Mutating an antibody Fv against a chagasin domain protein

The target was the proteinase inhibitor I42 chagasin domain-containing protein from the PVC group.

Target sequence: MDQKFEGTPKAALRLEGRKVIRADVENNWGSRMQWKVSRDGKELATVGAGIEPAFEHADATPGKYEIVLQMFKYVSYAKDKDGKFTASLYVDISTPVTYTL

Starting Fv, numbered sequentially along each chain: VH: EVQLVQSGAEVKKPGASVKVSCKASGYTFTRYSIHWVRQAPGQGLEWIGGIYPRNGETKYRQKFQGRVTMTADTSTSTVYMELSSLRSEDTAVYYCARDYANGSFRAILRALGVWGQGTLVTVSS VL: DVQVTQSPSSLSASVGDRVTITCRSSQSVDPDIFHNDLSWYLHKPGKAPQLLIYEISERASGVPDRFSGSGSGTDFTLTISSLQPEDFATYYCMQTYGGSATFGQGTKVEIK

In silico complex, binder last:
């Protein structure tokens, strides 16, 4: 599996106001990615990463926002009786960026 | 802005070859695979193959194996598709398209997120 | 090779109708696995195809929320919840598997 041979994926993030821009993913596993959005320490949403590297969360409620990019990882390559992998999770592949509204 | 700009329309006779170019801009050319898709008149979309510019790795649909060659020129950020031994059924609009996900050491293909404008290739006697 | 079949081949509908297009693949889809994805495209004559949905159900940037994707295993659906005049087009599903891609044959949506 490419995840075993590619090292740890990383993507730098930067802000332009409320717009988050990711760099290309280093050591990309090629698995599904998502943006995790938190406000004041509470997770609000996960949003599938789009085609464009830019992401802007629409909610303008006042608070301290934290946004991190995550990538899907198999935690185990064990398969069930139907041949499906049995354990997985999203892992952070960026440091978070923050802004306050 | 990510863009793919293709070369102009071609008219060829059966048995000839055609080479279509796809110039990429607005992103790191070597980190994303580029794929070719065609549509013959009255037909659906058909994937032909792809190339990963970082290492030149290619993958082709079996029916095109032996007739198609894809190459990349990193100095000009341009991919080429050459189709040889042309037949009338190769008449089609040919599109290049980029994967939405960047690759690693090897090619990745998730979905085709950015498309060139298309190149009409007409094969007629 | 992976085989992908769409139905119907064509349909006619009125503005405001709910439209459902199905896609069936010979290869099970799991978009959490790299090199294994199901995506949907819109194609109008004289224009390049446009990505609508990737990873079965994720809308591409700028795609209106009337478009949705669903399904699992080998059976998938594109739904247009309220058809608009600009939605007249041919729609394709595509499976990526093992670094190759296979399109369905397409579904032409005509507005009455």
């Amino acid at each position: 599996m490419d995840q075993k041979f590619e090292g740890t994926p990383k993507a730098a993030l930067r802000l332009e106001g409320r717009k988050v821009i990711r760099a290309d993913v280093e050591n990309n596993w090629g698995s599904r990615m998502q943006w995790k959005v938190s406000r004041d320490g509470k997770e609000l949403a996960t949003v599938g990463a789009g085609i464009e590297p830019a992401f802007e969360h629409a909610d303008a409620t006042p608070g301290k926002y934290e946004i991190v990019l995550q990538m899907f990882k198999y935690v185990s390559y064990a398969k069930d009786k139907d041949g499906k992998f049995t354990a997985s999770l999203y892992v952070d592949i960026s440091t978070p960026v923050t802004y306050t509204l | 802005e990510v863009q793919l700009v293709q070369s102009g329309a071609e008219v060829k006779k059966p048995g000839a070859s055609v080479k279509v170019s796809c110039k990429a801009s607005g992103y790191t050319f070597t980190r994303y695979s580029i794929h070719w898709v065609r549509q013959a008149p009255g037909q659906g979309l058909e994937w032909i193959g792809g190339i990963y510019p970082r290492n030149g790795e290619t993958k082709y649909r079996q029916k095109f194996q032996g007739r198609v060659t894809m190459t990349a020129d990193t100095s000009t950020s341009t991919v080429y598709m050459e189709l040889s031994s042309l037949r009338s059924e190769d008449t089609a609009v040919y599109y290049c398209a980029r994967d939405y996900a960047n690759g690693s050491f090897r090619a990745i293909l998730r979905a085709l997120g950015v498309w060139g404008q298309g190149t009409l290739v007409t094969v007629s006697s | 090779d992976v085989q992908v079949t769409q139905s119907p081949s064509s349909l006619s509908a009125s503005v405001g109708d709910r439209v459902t297009i199905t896609c069936r693949s010979s290869q099970s889809v799991d978009p959490d696995i790299f090199h294994n994805d199901l995506s949907w495209y819109l194609h109008k004559p004289g224009k390049a195809p446009q990505l609508l949905i990737y990873e079965i159900s994720e809308r591409a940037s700028g795609v209106p929320d009337r478009f949705s994707g669903s399904g699992s295993g080998t059976d998938f659906t594109l739904t247009i919840s309220s058809l608009q005049p600009e939605d007249f087009a041919t729609y394709y599903c595509m499976q990526t598997y093992g670094g190759s891609a296979t399109f369905g044959q397409g579904t032409k949506v005509e507005i009455k």

Every structure and every verdict on binding here came from computed prediction, not measurement.

1. The variant with heavy S104I and light H35D was compared with the starting design, the first template, and its predicted binding was judged worse. Heavy S104, in CDR-H3, had rested against target N28, while light H35, in CDR-L1, had no consistent partner. The variant could not be placed reliably on the target, and the pairing left open which mutation was responsible. Neither was kept.

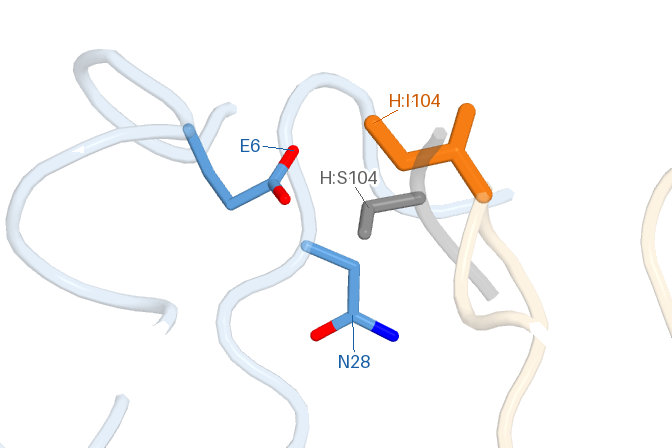
Heavy S104I is overlaid on the template's pose near target E6 and N28, with the old side chain gray, the new one orange and target residues blue. The close-ups each come from a single predicted structure, whose polar contacts are dashed; the description keeps to bonds found in a majority of the models.

2. Introducing heavy Y32E and heavy G103A decreased the predicted affinity. Heavy Y32, in CDR-H1, had packed against target D24 and hydrogen-bonded to it, while heavy G103, in CDR-H3, grazed target V25 and N28. No dependable binding geometry emerged. Losing the tyrosine's fit or crowding the glycine's position could each have hurt, and both mutations were dropped.

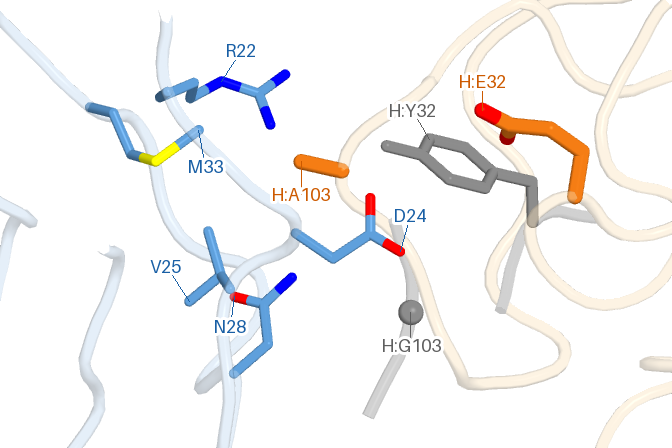
Heavy Y32E and G103A are shown with target R22, D24, V25, N28 and M33.

3. For heavy S104I alone, the takeaway was that predicted binding deteriorated. The serine had packed against target N28, whereas the isoleucine variant's placement was uncertain. This mutation was therefore unfavorable even without light H35D, perhaps because a branched hydrocarbon suited the polar asparagine less well than a small hydroxyl side chain. The serine stayed.

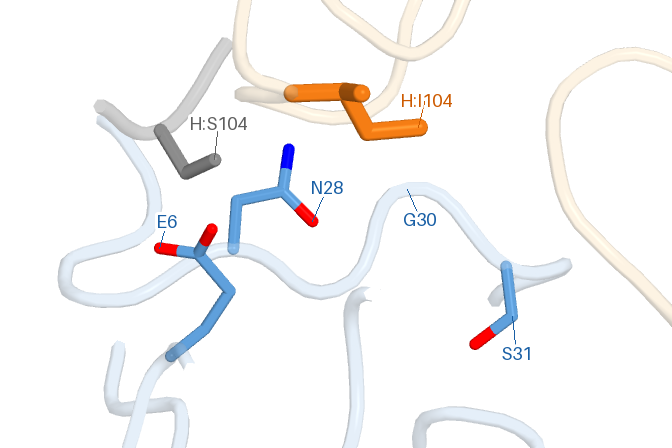
Heavy S104I is overlaid on the template's pose beside target E6, N28, G30 and S31.

4. The heavy I108G variant was weighed against the template, and its modelled binding was worse. This CDR-H3 isoleucine had lain against target N28 and G30, and without it the complex was poorly defined. A target glycine leaves backbone exposed for a side chain to cover, and the mutation probably removed that cover. The template was unchanged.

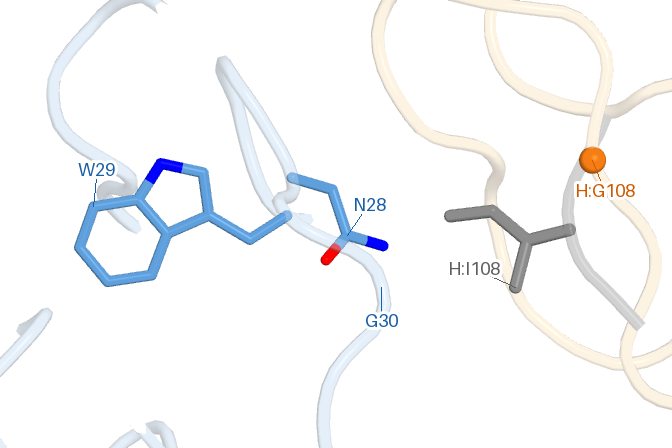
Heavy I108G is shown with target N28, W29 and G30.

5. Introducing heavy G103M lowered the expected affinity. The glycine had only brushed target V25 and N28, and the methionine variant gave no trustworthy contacts. Glycine takes little room and allows backbone turns that other residues resist, so either property may have mattered in this part of CDR-H3. It was retained.

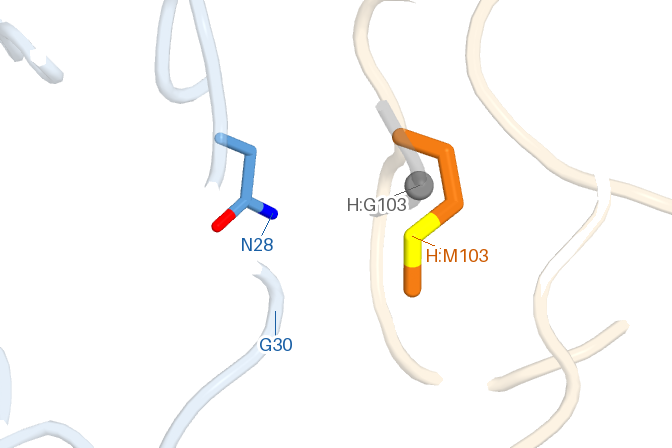
Heavy G103M is shown with target N28 and G30.

6. With heavy Y32D, predicted binding deteriorated. The ring and hydrogen bond that had engaged target D24 gave way to an unresolved interface. As with the earlier glutamate, the likely cost was the loss of tyrosine's particular fit, possibly compounded by placing one acid near another. The mutation was discarded.

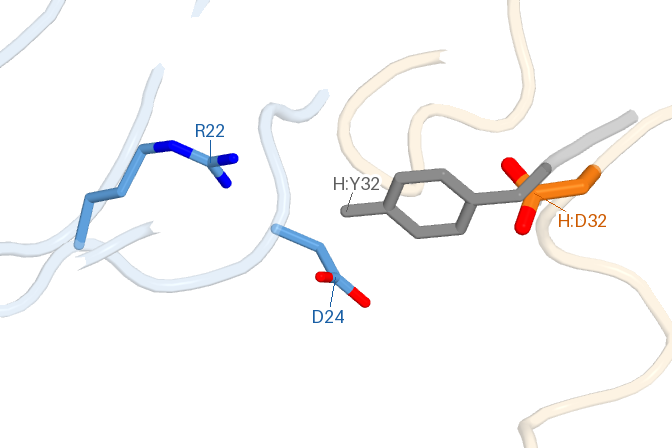
Heavy Y32D is shown with target R22 and D24.

7. The light A60V variant was compared with the template, and its predicted binding was judged better. In CDR-L2, the alanine had skimmed target I51, and the valine just reached target E52. Such faint contacts did not explain the gain. Elsewhere, light D32 acquired a backbone-to-backbone hydrogen bond with target R32, suggesting an indirect effect on how the light chain sat. This variant became the template.

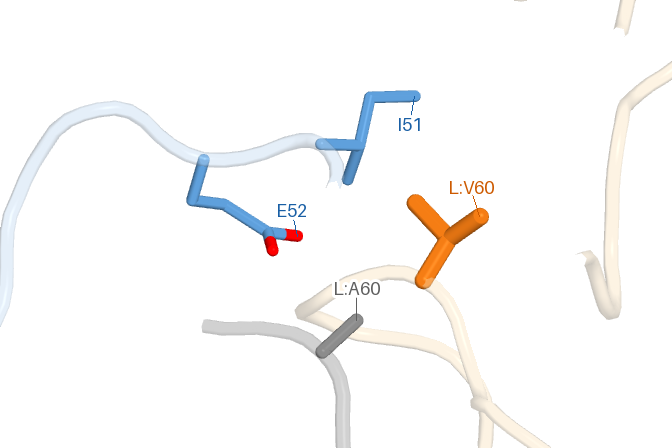
Light A60V is shown with target I51 and E52.

8. Introducing light I33D decreased the computed affinity. The CDR-L1 isoleucine had nestled against target Y74, on a strand, and target F85. With aspartate, no reliable arrangement was found. These aromatic rings probably favored a nonpolar neighbor, since burying a carboxylate costs it favorable interactions with water. The isoleucine stayed.

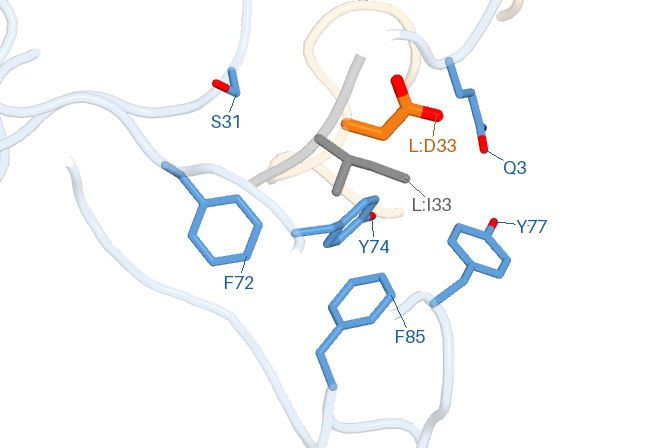
Light I33D is overlaid on the template's pose among target Q3, F72, Y74, Y77 and F85.

9. The takeaway for heavy Y32W was that modelled binding deteriorated. Tyrosine had both packed against and hydrogen-bonded to target D24, while the tryptophan variant could not be positioned with confidence. Tryptophan is aromatic but bulkier and lacks the hydroxyl. Together with the acidic replacements, this suggested a need for tyrosine's shape and hydrogen-bonding geometry, and the template kept it.

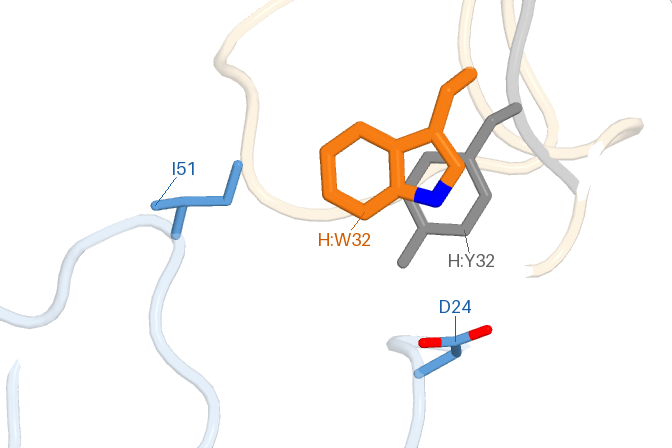
Heavy Y32W is shown with target D24 and I51.

10. Set against the template, the heavy N102I variant was predicted to bind worse. This CDR-H3 asparagine had packed against target D24 and V25, hydrogen-bonded to the V25 backbone, and used its own backbone to bond to target N28. The new contacts were uncertain, but an isoleucine side chain cannot form hydrogen bonds, so a polar anchor was probably lost. The mutation was dropped.

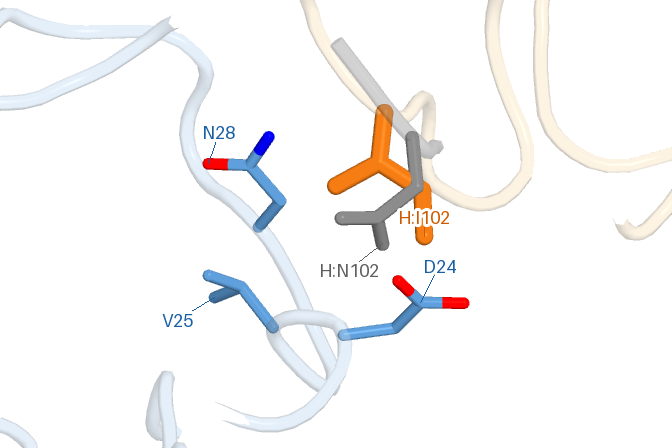
Heavy N102I is shown with target D24, V25 and N28.

11. Introducing heavy I108G, now into the template carrying light A60V, decreased the predicted affinity. Here the isoleucine had covered target G30, and its removal again left the binding mode unsettled. The same result in two backgrounds supported a packing role for this side chain, which was retained.

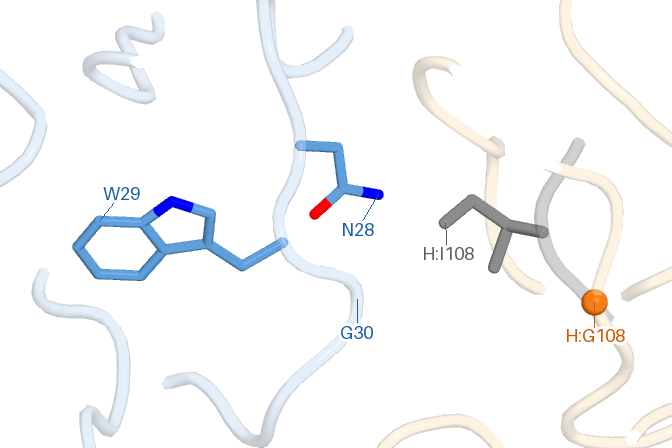
Heavy I108G is shown beside target N28, W29 and G30.

12. For heavy G113D together with light F34P, predicted binding improved. Heavy position 113, in CDR-H3, only grazed target I51 before and after. In CDR-L1, the phenylalanine had lain against target Q3, K4 and F5, whereas the proline met Q3, G30 and S31. Heavy R31 also gained a salt bridge with target E26. Proline may have stiffened CDR-L1 against the target loop, but neither mutation was tested alone, so neither could be credited. Both entered the template.

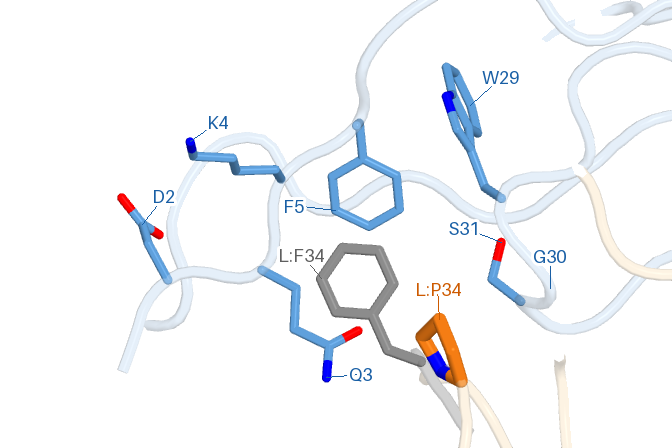
Light F34P is shown with target Q3, K4, F5, G30 and S31.

13. The light D32N variant was assessed against that template, and its computed binding was better. This CDR-L1 position kept its backbone-to-backbone hydrogen bond with target R32 and its packing against target F72, but exchanged a salt bridge with R32 for a hydrogen bond to target Y90. A neutral amide may have been easier to bury beside aromatic rings than a charge. The mutation was carried forward.

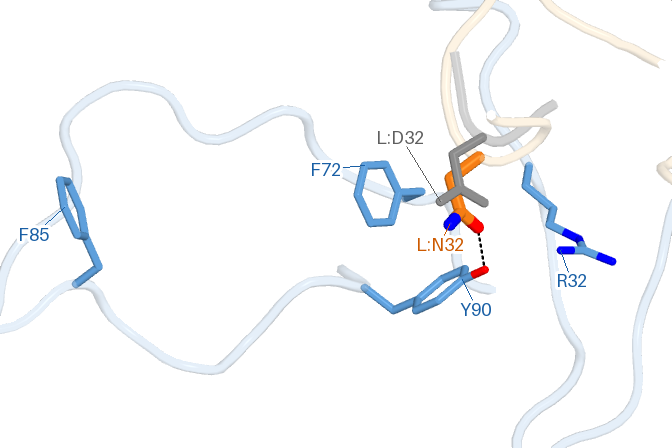
Light D32N is shown with target R32, F72, F85 and Y90.

14. Introducing heavy R110T reduced the expected affinity. The CDR-H3 arginine had hydrogen-bonded to the backbone of target G30, whereas threonine made only glancing contact there. Threonine can also donate a hydrogen bond, but was probably too short to reach. The template kept its arginine.

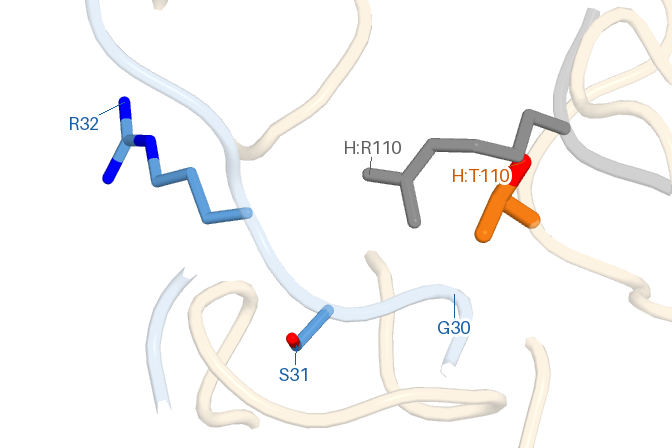
Heavy R110T is shown with target G30, S31 and R32.

15. The takeaway for heavy F105T was that predicted binding improved. The CDR-H3 phenylalanine had scarcely reached target E6, and threonine had no lasting contact, so the benefit was probably indirect. Light D30 gained a hydrogen bond to target Y74, light P31 packed against target R32, and light I33 met target Q3, although light E58 lost a salt bridge with target R32. Removing the bulky ring may have let CDR-L1 settle more closely. The mutation was kept.

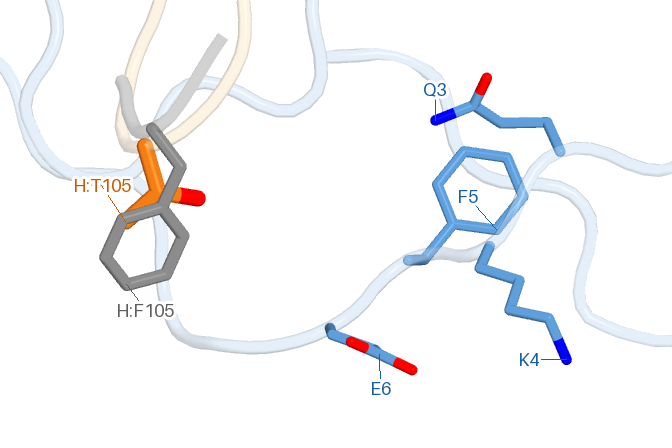
Heavy F105T is shown with target Q3, K4, F5 and E6.

The best design combined heavy F105T and G113D with light D32N, F34P and A60V. It was predicted to bind far better than the start, with a confidently modelled interface.

Final sequence: VH: EVQLVQSGAEVKKPGASVKVSCKASGYTFTRYSIHWVRQAPGQGLEWIGGIYPRNGETKYRQKFQGRVTMTADTSTSTVYMELSSLRSEDTAVYYCARDYANGSTRAILRALDVWGQGTLVTVSS VL: DVQVTQSPSSLSASVGDRVTITCRSSQSVDPNIPHNDLSWYLHKPGKAPQLLIYEISERVSGVPDRFSGSGSGTDFTLTISSLQPEDFATYYCMQTYGGSATFGQGTKVEIK

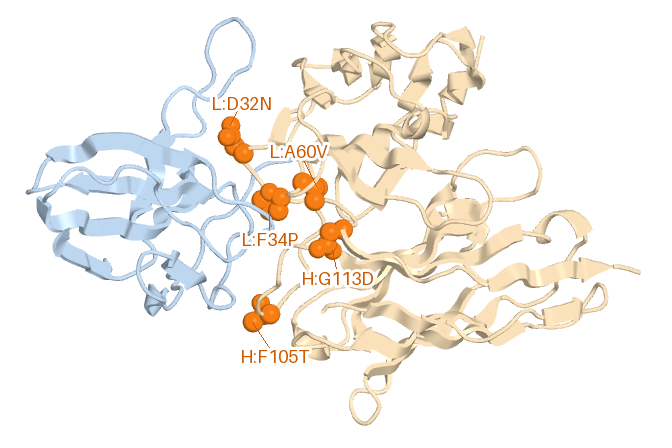
The whole final complex is shown with the target pale blue, the binder pale orange and side chains that differ from the start as orange spheres.

The predictions favored a heavy chain that gripped the target loop from D24 to G30, largely through polar contacts. Heavy R31 paired its charge with target D24 and E26, heavy Y32 offered D24 a ring and a hydrogen bond, and heavy N102 and the long R110 bonded to the target backbone. Small residues were preferred at heavy 103 and 104, threonine over phenylalanine at 105, and nonpolar bulk at 108. Heavy Y100 and light Y54 packed against target I51, though neither was varied.

On the light chain, the predictions favored a neutral amide at 32 beside target R32 and F72, a hydrophobic side chain at 33 against target Y74, and valine at 60. Proline at light 34 was supported only together with heavy D113, while the untested light E55 supplied a salt bridge to target R32. The changes to avoid were replacing heavy Y32, placing an acid at light 33, adding hydrophobic bulk at heavy 102 to 104, and shortening heavy I108 or R110.